Antibody variants against a Microbulbifer antirepressor domain protein

The target was an antirepressor protein C-terminal domain-containing protein from Microbulbifer.

Target sequence, possibly a single domain of the protein: MKKEKLFTITQAARTLEMGRNNLLKLLRNSDLLHSREPIRNSPTKAAVQQGLLVAENAEYKRGPVKVPYINTKVTSKGMVWIRDLIEKSSISQAS

Starting antibody Fv, with the heavy (HC) and light (LC) chains each numbered sequentially: VH: QVQLVQSGAEVKKPGASVKVSCKASGYTFTSHPIHWVRQAPGQGLEWMGYINPGSGSTKYNEKFRGKATMTSDTSASTAYMELSSLRSDDTAVYYCARRLSVLSPLLYWGQGTTVTVSS VL: DIVMTQSPSTLSASVGDRVTITCKASQDVSFFLAWYQQKPGKAPKLLISDATTLESGVPSRFSGSGSGTEFTLTISSLQPDDFATYFCQQYDEDPKTFGQGTKLEIK

The two are predicted to dock like this:
């Protein structure tokens, strides 16, 4: 079995040379992340079905309690998809 | 129609410095970084870093930190790389290059500038 | 730094031969791998991006394969114009690194 290489949002933003918040906004505007609470910034069904994002179950501790959350990861295909979108929009971003 | 044209060959003595230029045309100069790549005689290629011409921000391969200084002149659509305290092992061909986008390889290359350092 | 190791270092072949050049990365670079062709006195020319994508204007006899740590450039039927040095390069993380090159010579 091969493990797929996954990028955290922070790793993806660094690799794509853009701000983390700008990357999140781009993904929400592209309907790849949910825009509204309580699931804001979790992958949409479309993003998962296209193999662009992965919803990774995670948890953190708040005192004695473990709190679940969705940790969004980007696939290598997702990285290419974002790169190609940035290329397409570079003309409109000149100013 | 993207074109990168570099300055001519240089012969220098050890301890001197040299400044190589790379004039860009066929695109908006400030929209893409200019990368620099070194090729020593009979050797492979080494990525040296890049400059973002708009902001002036740079990223250097640690190997060349302190050796190379990258700058640009947006009014002339020209990037520069200065090599300081030249040594004989700085003898190489130096290329400027541009990628298509982030997370992409180098698509457009200058013709190369030969820098020869000899006593 | 990610070390890119090419094999063979030199390859002798005849026009019409099928040739294969291998590139190995010291860590997983996904498919963020390029192949370049370089002729003496000339700048490198980009052939393949993203491991398998043929660049515009590059003959279809060139192909790339692989992902992760092992990659292959194949020339299906060698032409006289193909005798050159070939480099792989990863662009997954900085510093970008190249293989040491494979010189393809006429037999």
């Amino acid at each position: 079995m091969k493990k797929e290489k996954l990028f955290t949002i922070t790793q993806a933003a660094r690799t794509l040379e853009m701000g983390r918040n700008n990357l999140l906004k781009l993904l929400r505007n592209s309907d790849l992340l949910h825009s509204r609470e309580p699931i804001r910034n979790s992958p949409t069904k479309a993003a998962v079905q296209q193999g662009l994002l992965v919803a990774e179950n995670a948890e953190y501790k708040r005192g004695p309690v473990k709190v679940p959350y969705i940790n969004t990861k980007v696939t290598s295909k997702g990285m290419v998809w974002i790169r190609d979108l940035i290329e397409k929009s570079s003309i409109s971003q000149a100013s | 129609q993207v074109q990168l044209v570099q300055s001519g060959a240089e012969v220098k003595k050890p301890g001197a410095s040299v400044k190589v230029s790379c004039k860009a045309s066929g695109y908006t100069f400030t929209s893409h970084p200019i990368h620099w790549v070194r090729q020593a005689p009979g050797q492979g290629l080494e990525w040296m870093g890049y400059i973002n011409p708009g902001s002036g921000s740079t990223k250097y391969n640690e190997k060349f930190r302190g050796k190379a200084t990258m700058t640009s002149d947006t009014s002339a659509s020209t990037a520069y790389m200065e090599l300081s305290s030249l040594r004989s092992d700085d003898t190489a061909v130096y290329y400027c290059a541009r990628r298509l986008s982030v997370l992409s390889p180098l698509l457009y290359w200058g013709q190369g500038t030969t820098v020869t350092v000899s006593s | 730094d990610i070390v890119m190791t090419q094999s063979p270092s030199t390859l002798s072949a005849s026009v019409g031969d099928r040739v294969t050049i291998t590139c190995k990365a010291s860590q997983d670079v996904s498919f963020f791998l390029a192949w370049y062709q370089q002729k003496p006195g000339k700048a490198p020319k980009l052939l393949i991006s993203d491991a398998t994508t043929l660049e515009s204007g590059v003959p279809s006899r060139f192909s790339g394969s692989g992902s992760g740590t092992e990659f292959t450039l194949t020339i299906s039927s060698l032409q006289p114009d193909d005798f050159a040095t070939y480099f792989c390069q990863q662009y997954d993380e900085d510093p970008k690194t190249f293989g040491q090159g494979t010189k393809l010579e006429i037999k």

Every structure and binding outcome here was predicted, not measured.

The HC Ser104→Gln variant's predicted grip on the target was no tighter or looser than that of the starting design. In CDR-H3, the third heavy-chain binding loop, serine had only grazed target Arg83. The longer glutamine rested against that arginine, and neighboring HC Leu103 now did too. The added contact brought no clear benefit, so the starting design remained the current lead.

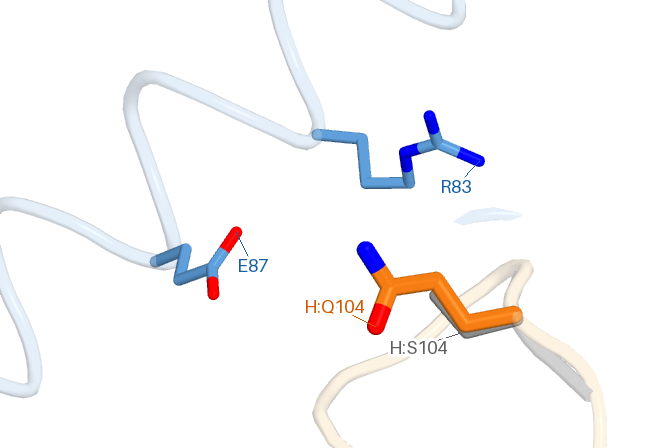
HC Ser104→Gln near target Arg83 and Glu87, with the old side chain in gray, the new one in orange and target residues in blue. Each close-up shows one of several predicted models, with close polar atoms joined by dashes; the discussion ignores those that don't recur across predictions.

The LC Ser30→Asp variant was predicted to bind the target worse. This CDR-L1 serine had made a hydrogen bond to target Ser76, whereas the aspartate variant could not be placed reliably. A larger side chain may have fitted poorly in the serine's place, but without a dependable structure that explanation was tentative. Serine was kept.

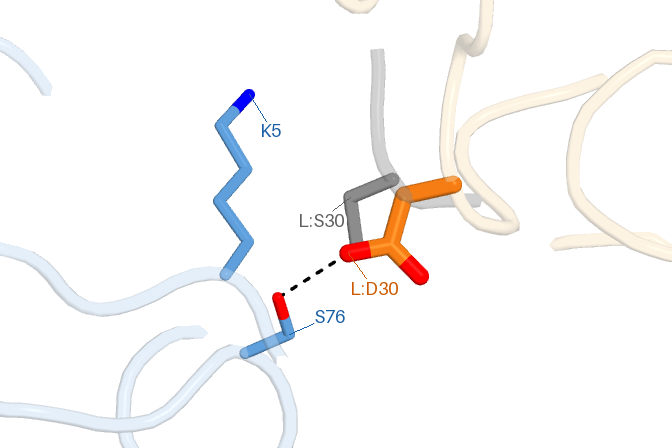
LC Ser30→Asp, shown with target Lys5 and Ser76.

For the HC Val102→Trp variant, the computed verdict was a severely impaired binder. Valine, in CDR-H3, had nestled against target Leu16 and Glu17. With tryptophan the modelled arrangement was too uncertain to assign contacts. A plausible reading was that a site suited to a compact, branched side chain had no room for a bulky double ring. The edit was dropped.

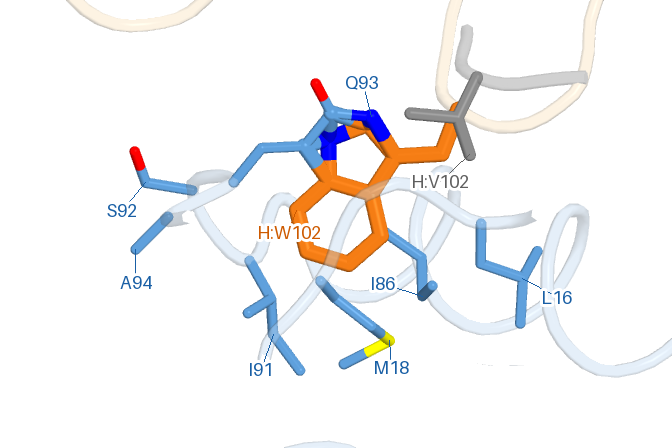
HC Val102→Trp, shown with target residues including Leu16, Met18, Ile86 and Ile91.

The HC Ser101→Gln variant was expected to bind the target more tightly than the current lead. Serine at this CDR-H3 position had touched target Glu87, while glutamine lay against both Glu87 and Arg83, a turn apart on a target helix. HC Leu103 also gained packing with target Arg83, and HC Leu100 lost its contact with target Glu87. Glutamine's reach and neutral polar tip probably suited a surface bearing both positive and negative charge. This variant became the current lead.

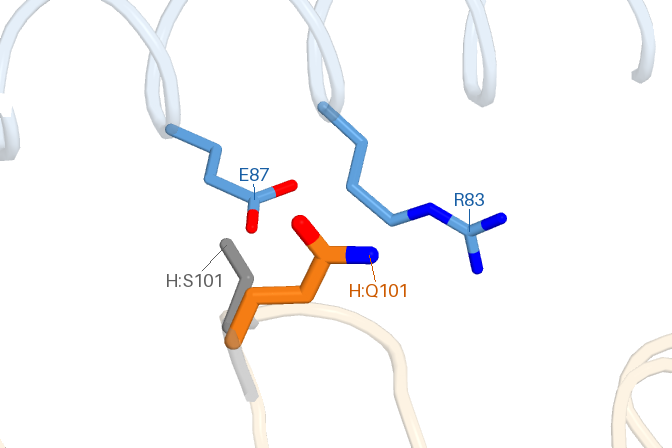
HC Ser101→Gln beside target Arg83 and Glu87.

Next to the current lead, the HC His32→Lys variant bound the target better in the predictions. Histidine, in CDR-H1, had made no lasting contact with the target, but lysine formed a salt bridge with target Glu87. Lysine is longer than histidine and, unlike it, reliably positive near neutral pH, so the new charge pair was the likely source of the gain. The edit was carried forward alongside HC Gln101.

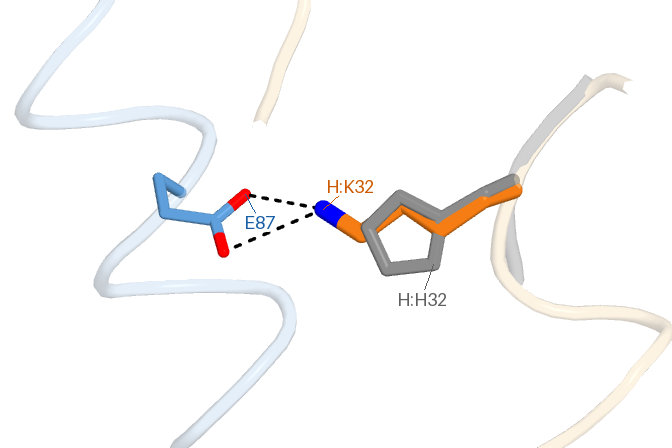
HC His32→Lys, shown with target Glu87.

LC Thr52→Ser was predicted to leave binding essentially unchanged. Neither residue at this CDR-L2 position engaged the target consistently. The edit kept a hydroxyl and removed only a methyl group, which presumably mattered little at a position outside the contact surface. The current lead retained threonine.

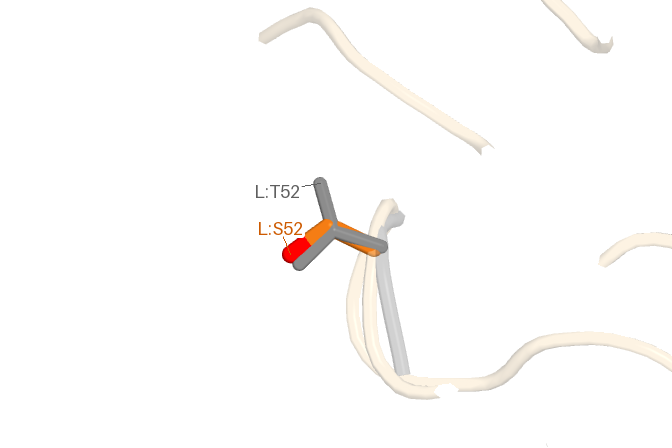
LC Thr52→Ser, with no target residue near enough to be drawn.

The HC Lys32→Asn variant's modelled grip on the target was looser than before. The CDR-H1 salt bridge to target Glu87 disappeared, and the short, neutral asparagine found no stable partner. Histidine and asparagine had now both fared worse than lysine here, suggesting that polarity alone was insufficient and that the position favored a positive charge on a long side chain. Lysine stayed.

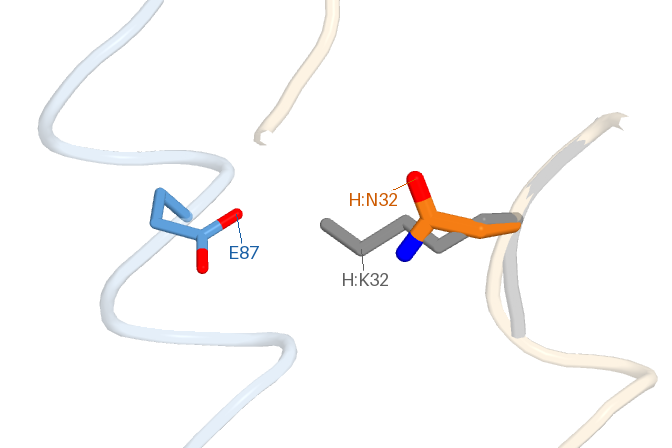
HC Lys32→Asn, shown with target Glu87.

The LC Asp92→Trp variant was predicted to bind the target far worse. In CDR-L3, aspartate had formed a salt bridge with target Lys5 and a backbone hydrogen bond with target Thr15. Tryptophan gave up both and instead leaned on target Lys5 and Phe7, while HC Tyr50 lost touch with target Glu17. Aromatic packing apparently could not make up for the lost polar interactions, and the added bulk may also have disturbed the fit. Aspartate was retained.

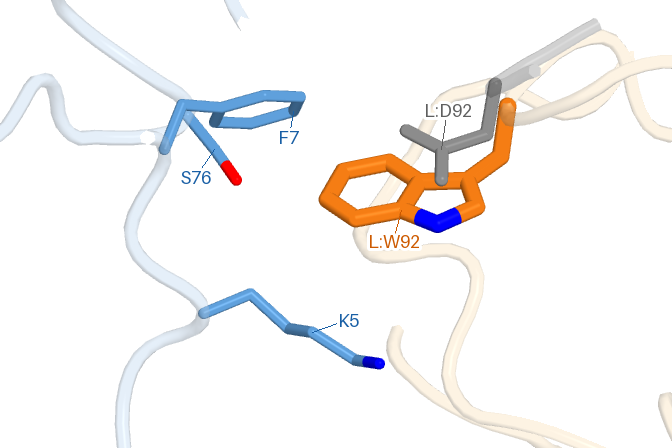
LC Asp92→Trp among target Lys5, Phe7 and Ser76.

For the LC Asp28→Ile variant, the predicted verdict was an impaired binder. The CDR-L1 aspartate had rested against target Lys5 and shared a backbone hydrogen bond with it. Isoleucine touched target Lys3 instead, and LC Phe32 picked up contacts with target Phe7 and Ser76. These seemed a poor exchange for the hold on Lys5, and an acidic residue was probably a better neighbor for this lysine-rich stretch of the target. The edit was set aside.

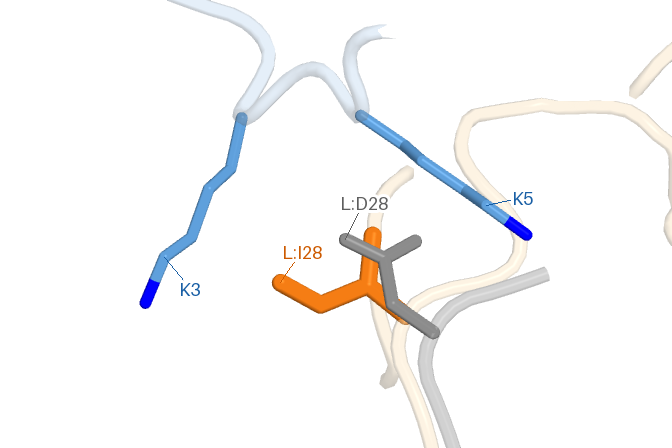
LC Asp28→Ile near target Lys3 and Lys5.

The HC Tyr50→His variant was expected to bind the target about as tightly as the current lead. Tyrosine, in CDR-H2, had lain against target Glu17, and the smaller histidine kept no regular contact with the target. Losing that contact at no evident cost suggested that it had contributed little. The current lead kept tyrosine.

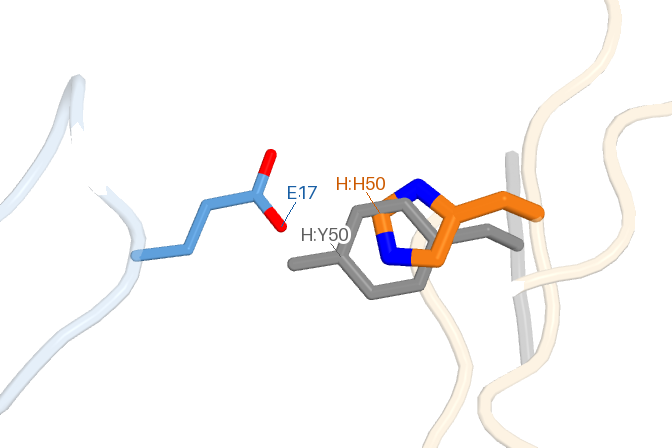
HC Tyr50→His, shown with target Glu17.

Compared with the current lead, the HC Leu103→Lys variant was computed to bind worse. This CDR-H3 leucine had sat among target Thr15, Leu16, Met79 and Arg83. Lysine preserved the backbone hydrogen bond to Arg83 but packed only against Thr15. Elsewhere, HC Val102 gained contact with target Glu17 and LC Phe32 with target Thr15, while HC Tyr50 let go of target Glu17 and LC Asp28 of target Lys5. The largely nonpolar patch between the target helices probably accommodated a charge poorly, since burying one means stripping away its water. Leucine stayed.

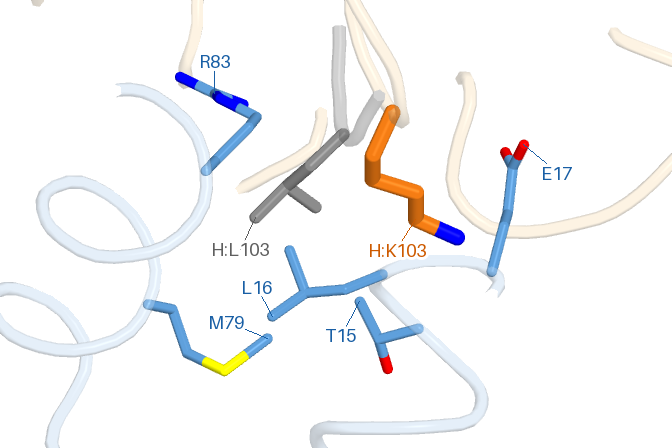
HC Leu103→Lys among target Thr15, Leu16, Glu17, Met79 and Arg83.

LC Ser30→Asn was predicted to weaken binding greatly. Asparagine kept the CDR-L1 hydrogen bond to target Ser76 and added packing against target Lys5, Phe7 and Ser76, so the contacts did not explain the loss. Because aspartate had also done worse here, negative charge could not be the whole story. A preference for serine's small size would fit both results. The edit was dropped.

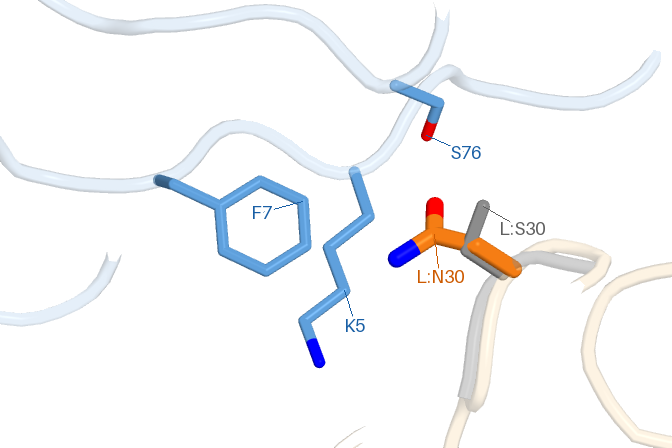
LC Ser30→Asn beside target Lys5, Phe7 and Ser76.

The HC Tyr50→Lys variant's predicted grip was neither tighter nor looser than before. Lysine replaced the CDR-H2 tyrosine's contact with target Glu17 by a salt bridge, and HC Val102 also came to rest against that glutamate. Target Glu17 already had a charged partner in HC Arg99, which may have left little to gain. With tyrosine, histidine and lysine all faring alike, the position looked tolerant. Tyrosine remained in the current lead.

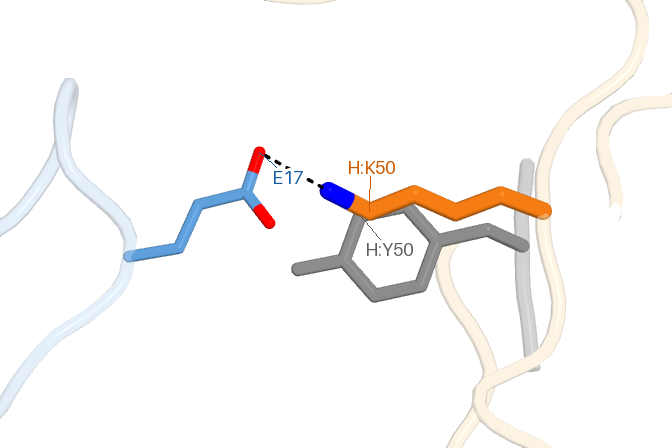
HC Tyr50→Lys, shown with target Glu17.

The LC Phe31→Ile variant was predicted to bind the target better. Phenylalanine, in CDR-L1, had pressed against target Ser76 and Val80, whereas isoleucine only brushed Val80. The adjacent LC Phe32, however, gained contact with target Met79. The edited residue's own contacts did not account for the improvement, but removing its ring may have let its neighbor settle more snugly on the target helix. This variant became the current lead.

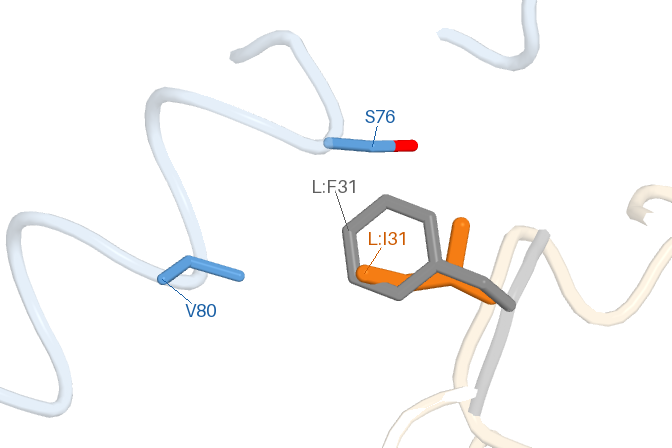
LC Phe31→Ile near target Ser76 and Val80.

For the HC Arg99→Asn variant, the computed verdict was a weaker binder. Arginine had reached from CDR-H3 to form a salt bridge with target Glu17, while asparagine made no persistent contact with the target. It had neither arginine's length nor its charge, so the missing bridge was the likeliest cause. Arginine was kept.

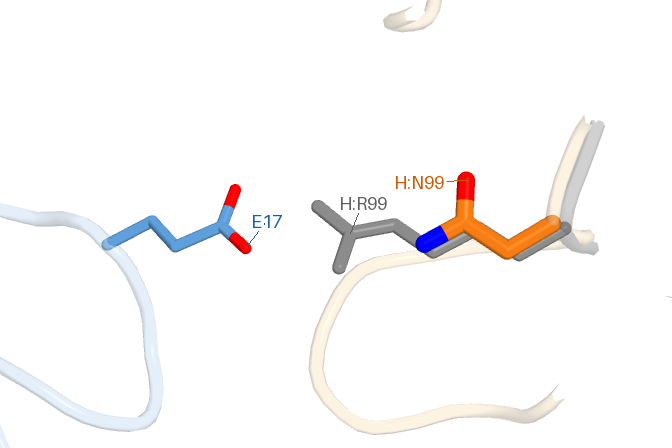
HC Arg99→Asn, shown with target Glu17.

The best design overall carried HC His32→Lys + HC Ser101→Gln + LC Phe31→Ile. It was predicted to bind far better than the starting design, and its interface was modelled with confidence.

Its sequence was: VH: QVQLVQSGAEVKKPGASVKVSCKASGYTFTSKPIHWVRQAPGQGLEWMGYINPGSGSTKYNEKFRGKATMTSDTSASTAYMELSSLRSDDTAVYYCARRLQVLSPLLYWGQGTTVTVSS VL: DIVMTQSPSTLSASVGDRVTITCKASQDVSIFLAWYQQKPGKAPKLLISDATTLESGVPSRFSGSGSGTEFTLTISSLQPDDFATYFCQQYDEDPKTFGQGTKLEIK

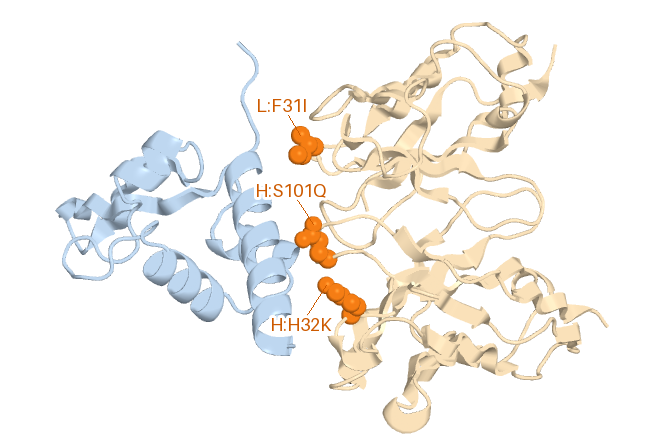
The whole final complex, with the target in pale blue, the binder in pale orange and the side chains that differ from the start as orange spheres.

Taken together, the predictions favored a binder with nonpolar side chains of modest size against the target's helices. HC Val102 met target Leu16, and HC Leu103 covered target Thr15, Leu16, Met79 and Arg83. On the light chain, isoleucine was preferred to phenylalanine at position 31, beside the LC Phe32 ring that lay on target Met79 and Val80.

Around that patch, the predictions favored complementary charges: HC Lys32 for target Glu87, HC Arg99 for target Glu17, and LC Asp92, supported by LC Asp28, for target Lys5. LC Asp50 also paired with target Arg83, though no variant tested it. A long, neutral polar side chain suited HC position 101, spanning target Arg83 and Glu87, and a small serine suited LC position 30, facing target Ser76.

The changes to avoid, on these predictions, were tryptophan at HC 102 or LC 92, lysine at HC 103, isoleucine at LC 28, aspartate or asparagine at LC 30, and a short neutral residue at HC 32 or HC 99. The edits tried at HC 50, HC 104 and LC 52 made little difference, even where they added contact. Predicted binding was best served by side chains whose size and charge matched the part of the target they faced.